A nanobody against the phosphocarrier protein HPr

The target is HPr, a small bacterial protein that passes phosphate along during sugar uptake. The binder is a nanobody, a single antibody domain that makes contact mostly through three loops, CDR1, CDR2 and CDR3. Structures and outcomes alike are computed here; nothing has been measured.

Target sequence: MTQRTVTIKTSLDARQAAYFVQTASKFNSEIQVSVEDKKINAKSIMGTIALNMKEGQTATIFADGADEALAVEELAAVLC
Starting binder sequence: QVQLQESGGGLVQAGGSLRLSCAASGNTSGIEVTGWYRQAPGKEREFVAGILVNGVTDYADSVKGRFTISRDNAKNTVYLQMNSLKPEDTAVYYCAVLASSGRGSSLRFNYWGQGTQVTVSS

Co-folded model of the target and the binder:
């Protein structure tokens, strides 16, 4: 299991939120994202929408699986 | 600028199946997510299933394994196949989309259909 914390650079709009879920869905790892005490499955469309990621918030990405390091790196890149 | 038309609702016996359709028209190029919601009398509207334009799907736990969402890109239509229906599935089912509109920063489903009634009798 690995994790990475980033500061969100730009609030996610509809396209960026969909892209985040799409990116997470490419990986075999189980992936969670935590923002402000909310923790959701990054592959969940509704979870990602509900998280409502805004510029300046701190997000922590958790990945557990064979591709966990790449998953964390690519998802962090979407957010920052 | 996006219009949604649901169809396929009706009355069905418990254990039965229905297929709902959501046909999208207008400026559909910005649609990122299409989802199904339902609202039973006296209850809050709840998420049922969603699909990204690239085919990634998501389901509420209460319908997982029984309902399947799918897309026909050529027809701009999203389907909800509902199997093993139960009386608690009785609700008005709404199709909704999350589209890139360029308006505001609110991340909410911004176009909704009129709804189609599904009634499951015991």
């Amino acid at each position: 299991m690995t994790q990475r914390t980033v500061t969100i650079k730009t609030s996610l709009d509809a396209r960026q939120a969909a892209y985040f879920v799409q990116t997470a869905s490419k990986f075999n790892s189980e992936i969670q994202v935590s923002v402000e005490d909310k923790k959701i499955n990054a592959k969940s469309i509704m979870g990602t929408i509900a998280l409502n990621m805004k510029e300046g918030q701190t997000a922590t990405i958790f990945a557990d699986g064979a591709d966990e390091a790449l998953a964390v790196e690519e998802l962090a890149a979407v957010l920052c | 600028q996006v219009q949604l038309q649901e169809s396929g609702g009706g009355l069905v016996q418990a254990g039965g199946s229905l297929r709902l359709s959501c046909a999208a028209s207008g400026n559909t190029s910005g649609i990122e997510v299409t989802g199904w919601y339902r609202q039973a009398p006296g209850k809050e509207r709840e998420f049922v299933a969603g699909i990204l334009v690239n085919g990634v799907t998501d389901y509420a736990d209460s319908v997982k394994g029984r309902f399947t969402i799918s897309r026909d890109n050529a027809k701009n239509t999203v389907y909800l196949q509902m199997n093993s229906l139960k009386p608690e599935d009785t609700a008005v089912y709404y199709c909704a989309v999350l589209a890139s509109s360029g308006r505001g920063s609110s991340l909410r489903f911004n176009y909704w259909g009129q709804g189609t009634q599904v009634t499951v009798s015991s």

Residues are numbered sequentially along each chain, not by an antibody scheme. In the starting model, the binder sits across two target helices and the loops beside them. From CDR1, Glu32 rests on target Ala14 and Arg15, and Val33 on Ile45. From CDR2, Leu52 covers Ala18, Val21, Gln22 and Ile45, Asn54 hydrogen-bonds to Gln22, Val56 meets Ser25, and Asp58 hydrogen-bonds to Ser44 and to the backbone of Ile45 and Met46. From CDR3, Leu98 and Leu107 lie against Ala14 and Ile49, with Leu107 also reaching Asp13 and Ala17, while Phe109 covers Met46 and Ile49. Framework residues Tyr37 and Phe47 also touch Met46. This design is the first template, and each trial is compared with the template of the moment.

1. Trial 1 is N54L, in CDR2. Asn54 both hydrogen-bonds to target Gln22 and packs against it. Does the N54L variant weaken or strengthen the predicted association of the binder with the target?
Result: It is predicted to strengthen it. Leu54 keeps the packing on Gln22 but gives up the hydrogen bond. Leucine is less costly than asparagine to strip of water, which may outweigh the lost bond. N54L joins the template.

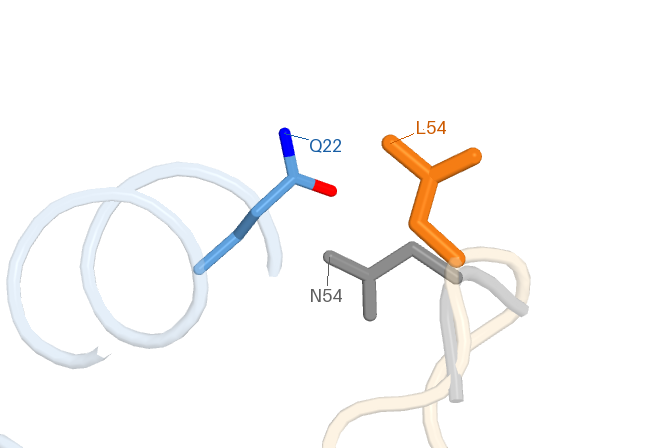
Close-up of N54L, with the old side chain in gray, the new one in orange and target residue Gln22 in blue. Here and below, any dashes link polar atoms that lie close in one sampled model; some don't hold up in repeat predictions, and the text doesn't count them.

2. Trial 2 combines T57N in CDR2 with L107M in CDR3. Thr57 only grazes target Ile45; Leu107 packs against Asp13, Ala14 and Ile49. Is the predicted binding of the binder to the target lower or higher after T57N and L107M?
Result: Lower. Asn57 still only grazes Ile45, and Met107 keeps its predecessor's contacts while adding Ala17. The contacts do not explain the loss, and the two substitutions cannot be separated. The template stays as it was.

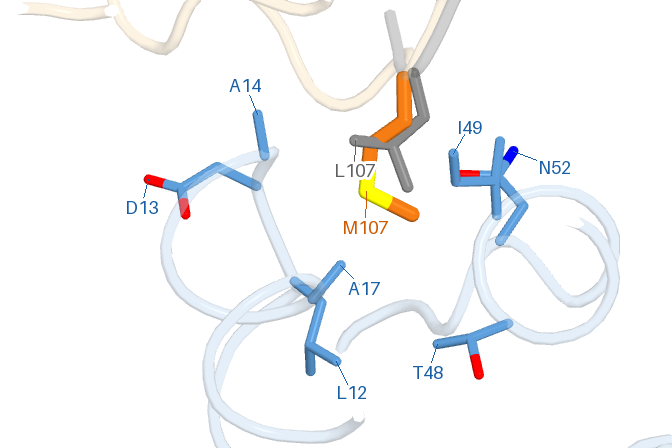
Close-up of L107M, with target residues including Asp13, Ala14, Ala17 and Ile49.

3. Trial 3 is E32D, in CDR1. Glu32 packs on target Ala14 and Arg15 and forms a salt bridge with Arg15. If it isn't too much trouble, could you let me know whether E32D is likely to hurt the interaction with the target?
Result: Yes, it is predicted to hurt it badly. The model no longer settles on a placement for the binder, so Asp32 has no dependable contacts. Aspartate carries the same charge on a shorter side chain, and may not reach Arg15 as well. The template is unchanged.

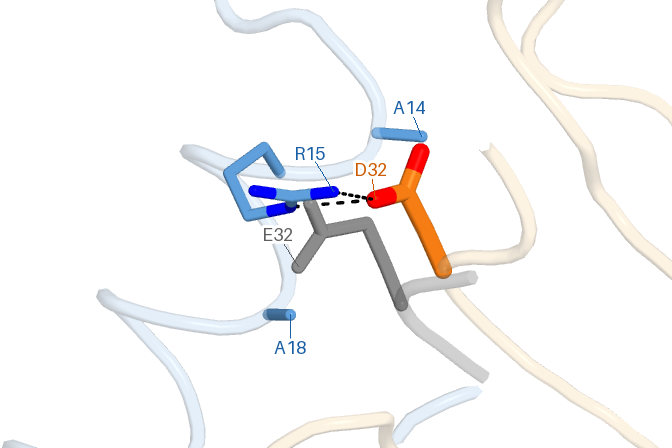
Close-up of E32D, with target residues Ala14, Arg15 and Ala18.

4. Trial 4 pairs E32D with I51L, in CDR2. Glu32 has the contacts just described, and Ile51 makes only slight contact with target Ile45. Does the paired variant weaken or strengthen the predicted association of the binder with the target?
Result: It weakens it greatly, by prediction. Again the model finds no reliable placement. E32D alone gave a similar result, so I51L evidently does not rescue it, though its own effect remains unknown. The template stands.

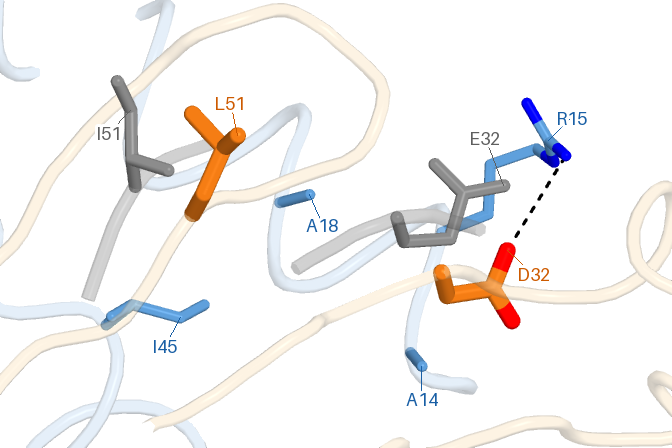
Close-up of E32D and I51L, with target residues Ala14, Arg15, Ala18 and Ile45.

5. Trial 5 is L107P, in CDR3, where Leu107 packs on target Asp13, Ala14 and Ile49. Is the predicted binding of the binder to the target lower or higher after L107P?
Result: Neither; it is essentially the same. Pro107 touches Asp13, Ala14 and Ala17 but loses Ile49. Nearby, the backbone of Gly104 gains a hydrogen bond to Asp13, and Ser106 gains hydrogen bonds to Asn52 and Lys54. These new polar contacts may offset the smaller greasy surface. L107P is not carried forward.

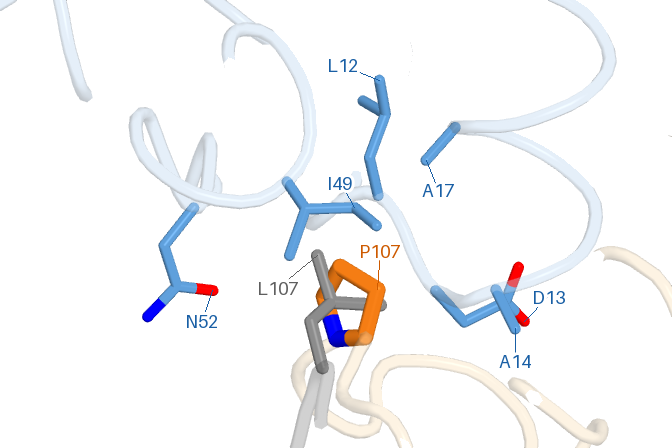
Close-up of L107P, with target residues including Asp13, Ala14, Ala17, Ile49 and Asn52.

6. Trial 6 combines three CDR2 substitutions: G50L, I51M and D58V. Gly50 and Ile51 lightly touch target Ile45. Asp58 packs on Ser44 and Ile45 and hydrogen-bonds to Ser44 and to the backbone of Ile45 and Met46. If it isn't too much trouble, could you let me know whether this variant is likely to hurt the interaction with the target?
Result: Yes, severely, by prediction. No trustworthy placement emerges. Valine cannot make aspartate's side-chain hydrogen bonds, which may contribute, but the trial does not isolate any one substitution. The template is kept.

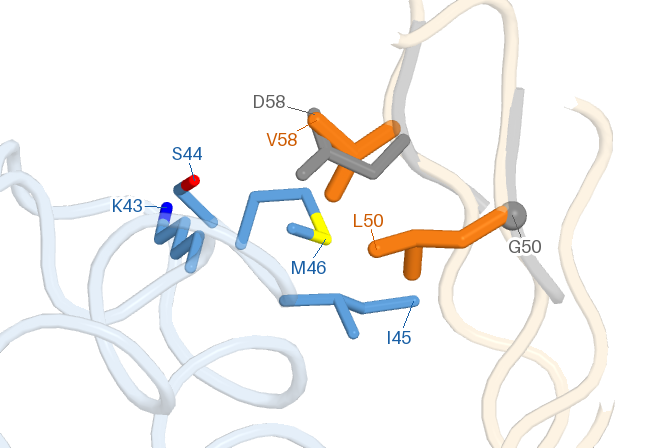
Close-up of D58V and G50L, the variant laid onto the earlier design's pose, with target residues Lys43, Ser44, Ile45 and Met46.

7. Trial 7 is F109S, in CDR3. Phe109 packs on target Met46. Does the F109S variant weaken or strengthen the predicted association of the binder with the target?
Result: It is predicted to weaken it greatly, and the binder's placement becomes uncertain. Serine is small and polar, so it probably cannot replace the broad greasy surface that phenylalanine offers Met46. The template does not change.

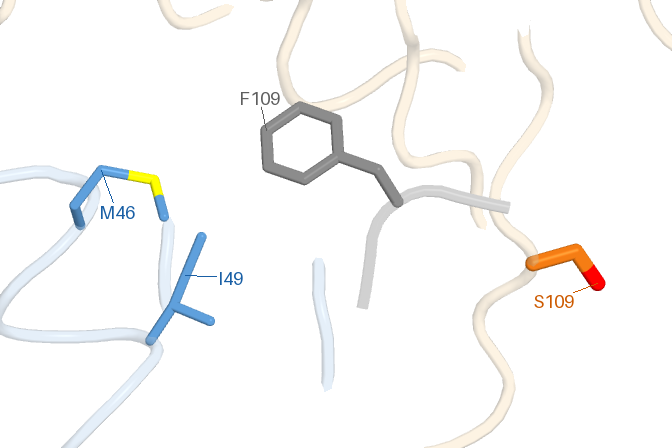
Close-up of F109S, the variant laid onto the earlier design's pose, with target residues Met46 and Ile49.

8. Trial 8 brings together L107Y and F109W, both in CDR3. Leu107 packs on target Asp13, Ala14 and Ile49, and Phe109 on Met46. Is the predicted binding of the binder to the target lower or higher after L107Y and F109W?
Result: Much lower, with no dependable placement for either new side chain. Both are larger than the residues they replace, so crowding is possible, but the trial cannot say which one matters. The template remains.

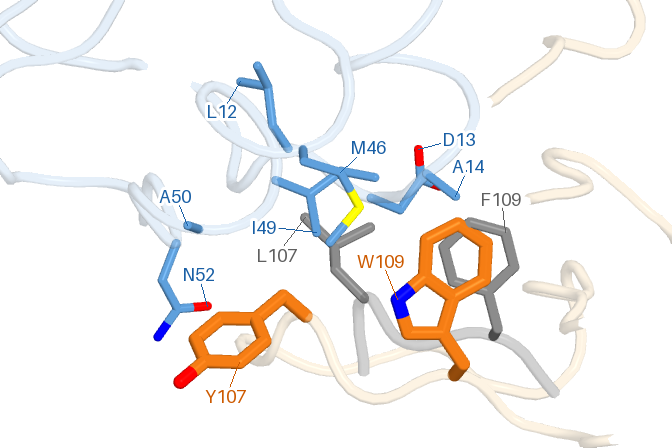
Close-up of L107Y and F109W, with target residues including Asp13, Ala14, Met46 and Ile49.

9. Trial 9 joins L54Y in CDR2 to L107Q in CDR3. Leu54 packs on target Gln22, and Leu107 on Asp13, Ala14 and Ile49. If it isn't too much trouble, could you let me know whether L54Y with L107Q is likely to hurt the interaction with the target?
Result: Yes, the predicted harm is large. Yet Tyr54 touches both Ala18 and Gln22, while Gln107 packs on Leu12, Ala17 and Asn52 and hydrogen-bonds to the backbone of Leu12 and Met53. Contacts this plentiful do not account for the drop, and neither substitution can be singled out. The template holds.

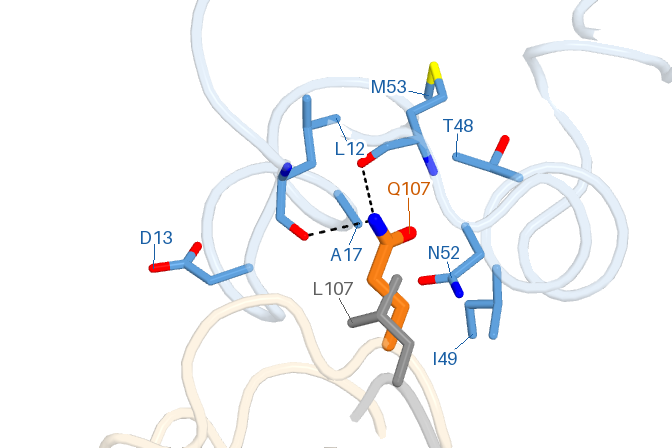
Close-up of L107Q, with target residues including Leu12, Ala17, Asn52 and Met53.

10. Trial 10 pairs I51V with L52T, both in CDR2. Ile51 grazes target Ile45, while Leu52 packs on Ala18, Val21, Gln22 and Ile45. Does the paired variant weaken or strengthen the predicted association of the binder with the target?
Result: It strengthens it by a large margin, as modelled. Val51 still grazes Ile45. Thr52 gives up Ala18 and Val21, keeps Gln22 and Ile45, and adds a hydrogen bond to Gln22; the backbone of Leu54 gains one too. Threonine's polar group may suit Gln22 better than leucine does, though the pair was tested only together. Both substitutions enter the template.

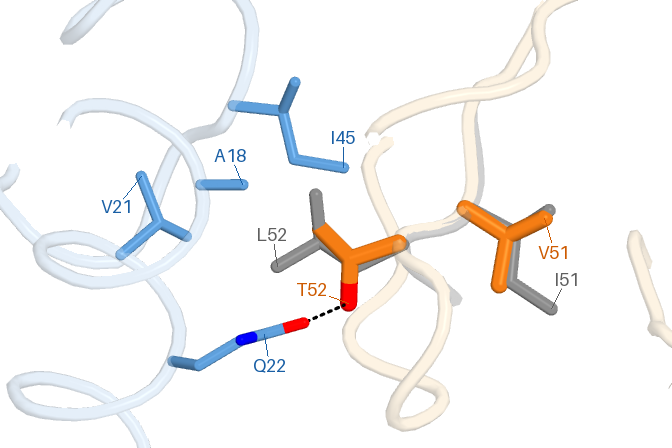
Close-up of L52T and I51V, with target residues Ala18, Val21, Gln22 and Ile45.

11. Trial 11 combines V53I in CDR2 with L98F in CDR3. Val53 brushes target Gln22, and Leu98 packs on Ala14 and Ile49. Is the predicted binding of the binder to the target lower or higher after V53I and L98F?
Result: Far lower, and the placement is no longer reliable. Both new side chains are bulkier, which may be hard to fit, but this trial does not show which is responsible. The template is retained.

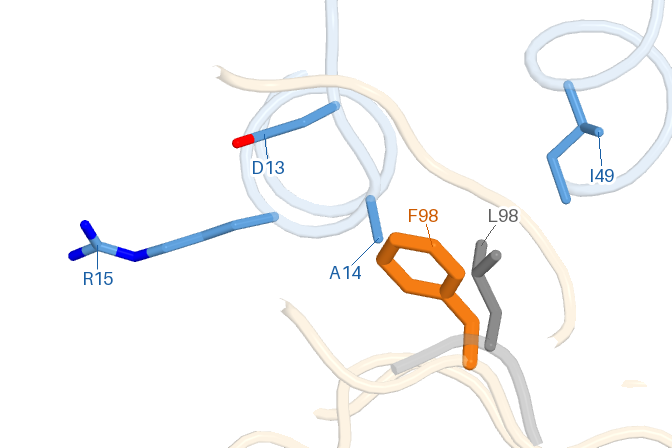
Close-up of L98F, the variant laid onto the earlier design's pose, with target residues Asp13, Ala14, Arg15 and Ile49.

12. Trial 12 makes three substitutions: E32F in CDR1, L54I in CDR2 and F109Y in CDR3. Glu32 packs on target Ala14 and Arg15; Leu54 packs on Gln22 and hydrogen-bonds to it through its backbone; Phe109 packs on Met46 and Ile49. If it isn't too much trouble, could you let me know whether this variant is likely to hurt the interaction with the target?
Result: Yes, it is expected to hurt it badly. None of the three new residues has a settled position in the model. With three changes at once, the cause cannot be assigned. The template is as before.

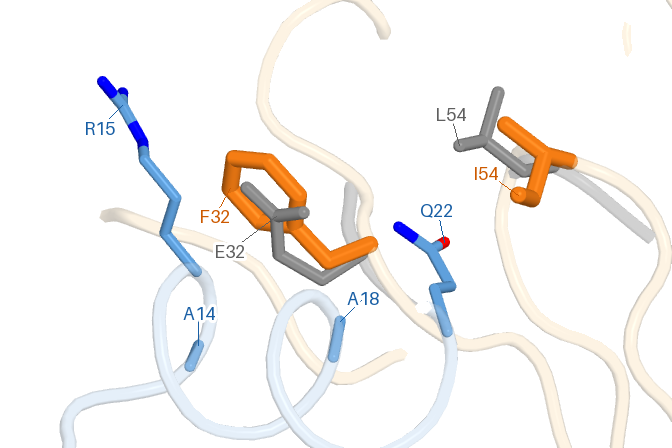
Close-up of E32F and L54I, with target residues Ala14, Arg15, Ala18 and Gln22.

13. Trial 13 joins G50R and L54T, both in CDR2. Gly50 lightly touches target Ile45, and Leu54 packs on Gln22 with a backbone hydrogen bond to it. Does the paired variant weaken or strengthen the predicted association of the binder with the target?
Result: It weakens it greatly, by prediction, and the model offers no firm placement. Arginine puts a long, charged side chain where glycine has none, close to greasy Ile45, which is a plausible problem. L54T may also contribute. Neither is carried forward.

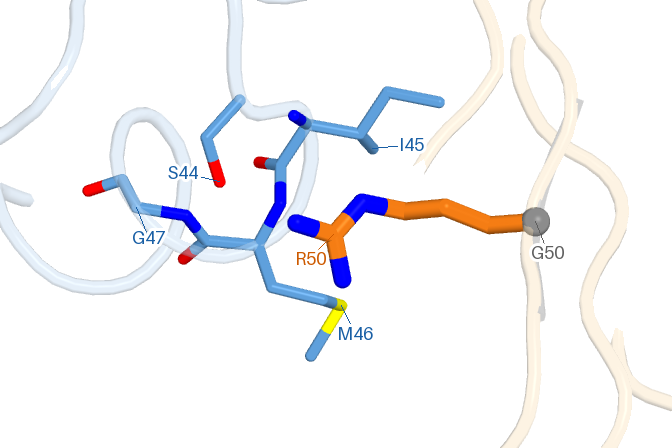
Close-up of G50R, the variant laid onto the earlier design's pose, with target residues Ser44, Ile45, Met46 and Gly47.

14. Trial 14 is L98I, in CDR3. Leu98 packs on target Ala14 and Ile49. Is the predicted binding of the binder to the target lower or higher after L98I?
Result: Far lower. Ile98 makes only faint contact with Ala14 and Ile49. Over in CDR2, Thr52 shifts its packing from Gln22 to Ala18 and loses its hydrogen bond, and the backbone bond from Leu54 disappears. Isoleucine is as greasy as leucine, so side-chain shape probably matters here. The template keeps Leu98.

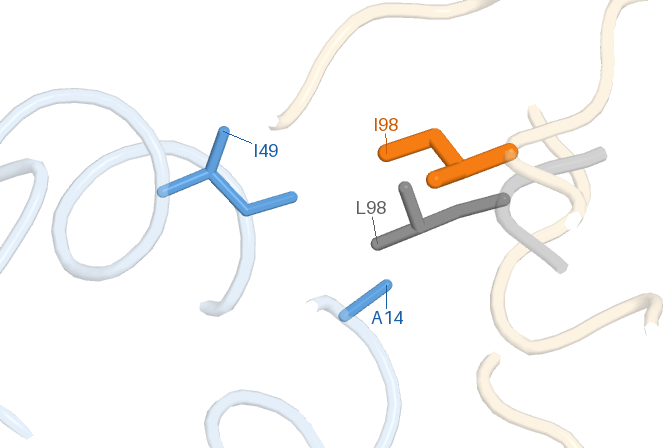
Close-up of L98I, with target residues Ala14 and Ile49.

15. Trial 15 combines G30S and E32Y in CDR1 with L107P in CDR3. Gly30 has no steady contact with the target, Glu32 packs on Ala14 and Arg15, and Leu107 packs on Asp13, Ala14, Ala17 and Ile49. If it isn't too much trouble, could you let me know whether this variant is likely to hurt the interaction with the target?
Result: No, it is predicted to help. Ser30 still has no steady contact, and Tyr32 keeps Ala14 and Arg15. Pro107 retains only Asp13 and Ala17, but Ser106 gains hydrogen bonds to Asn52 and Lys54, as it did when L107P was tried alone. Those bonds may help, though the gain belongs to the trio as a whole. All three join the template.

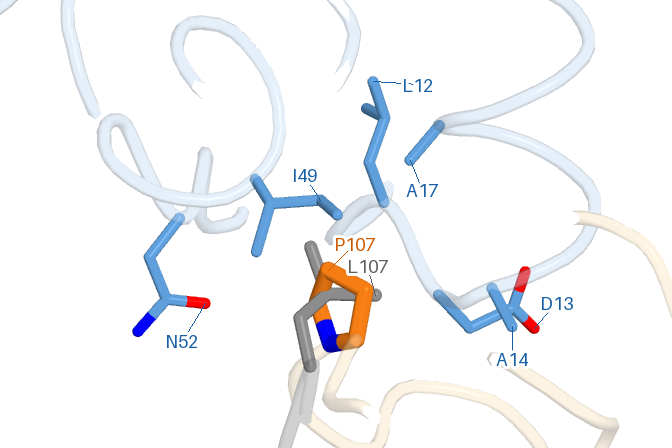
Close-up of L107P, with target residues including Asp13, Ala14, Ala17, Ile49 and Asn52.

16. Trial 16 is V56L, in CDR2. Val56 packs on target Gln22 and Ser25. Does the V56L variant weaken or strengthen the predicted association of the binder with the target?
Result: It is predicted to weaken it greatly. Leu56 keeps both contacts and adds Val21, but Asp58 no longer packs on Ser44. The larger side chain may disturb its neighborhood, at a cost greater than the added contact is worth. The template retains Val56.

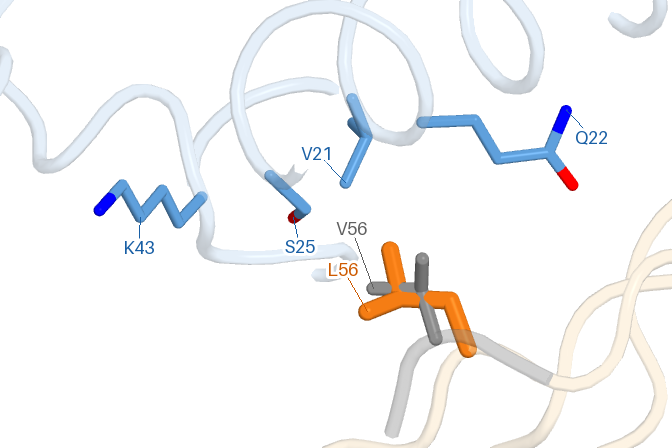
Close-up of V56L, with target residues Val21, Gln22, Ser25 and Lys43.

17. Trial 17 is L98F by itself. In the template, Leu98 packs on target Ala14 and Ile49. Is the predicted binding of the binder to the target lower or higher after L98F?
Result: Far lower. Phe98 keeps Ala14 and Ile49 and adds Ala17, yet Pro107 loses its packing on Asp13 and Ala17. The bulkier ring may be displacing its neighbor. The template is unchanged.

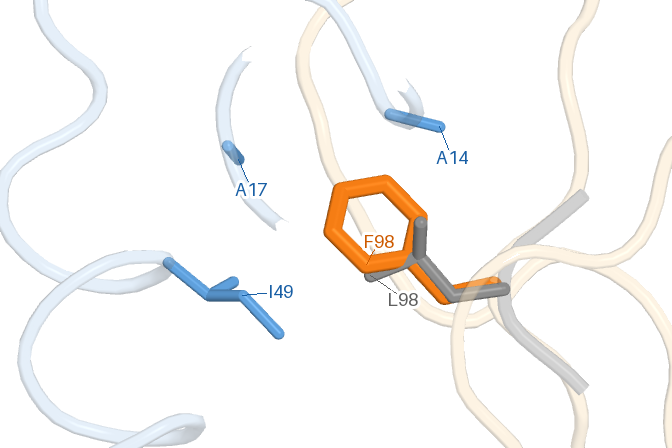
Close-up of L98F, with target residues Ala14, Ala17 and Ile49.

The best design overall is therefore the one set by trial 15. It carries G30S, E32Y, I51V, L52T, N54L and L107P, and is predicted to bind far better than the starting design.

Final binder sequence: QVQLQESGGGLVQAGGSLRLSCAASGNTSSIYVTGWYRQAPGKEREFVAGVTVLGVTDYADSVKGRFTISRDNAKNTVYLQMNSLKPEDTAVYYCAVLASSGRGSSPRFNYWGQGTQVTVSS

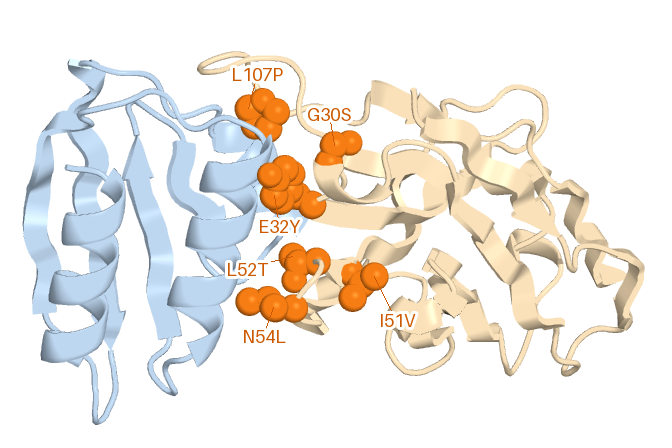
The whole final complex, with the target in pale blue, the binder in pale orange and the side chains that differ from the start as orange spheres.

What does this target want from a binder? The predictions favor a compact greasy core with polar contacts around it. At 98, leucine is preferred over Ala14 and Ile49; isoleucine and phenylalanine each fail alone. At 109, phenylalanine suits Met46 and Ile49, and serine alone is a poor substitute. Around Gln22, the best design has Thr52 and Leu54, with valine at 56, where leucine is disfavored. Asp58 is worth keeping for its hydrogen bonds near Ser44, though its only replacement was tested alongside others. At 32, a side chain that reaches Ala14 and Arg15 is favored: glutamate and, within a winning trio, tyrosine serve, while the shorter aspartate does not. Position 107 accepts leucine or proline, and proline twice appears with Ser106 bonding to Asn52 and Lys54. Gly50 is best left alone, since both variants that replaced it failed, albeit with other changes present. Val33 and Phe47 also touch the target but were never varied. Above all, the predictions warn against adding bulk merely to gain contacts: at 56 and 98, larger side chains touched more of the target and still fared far worse.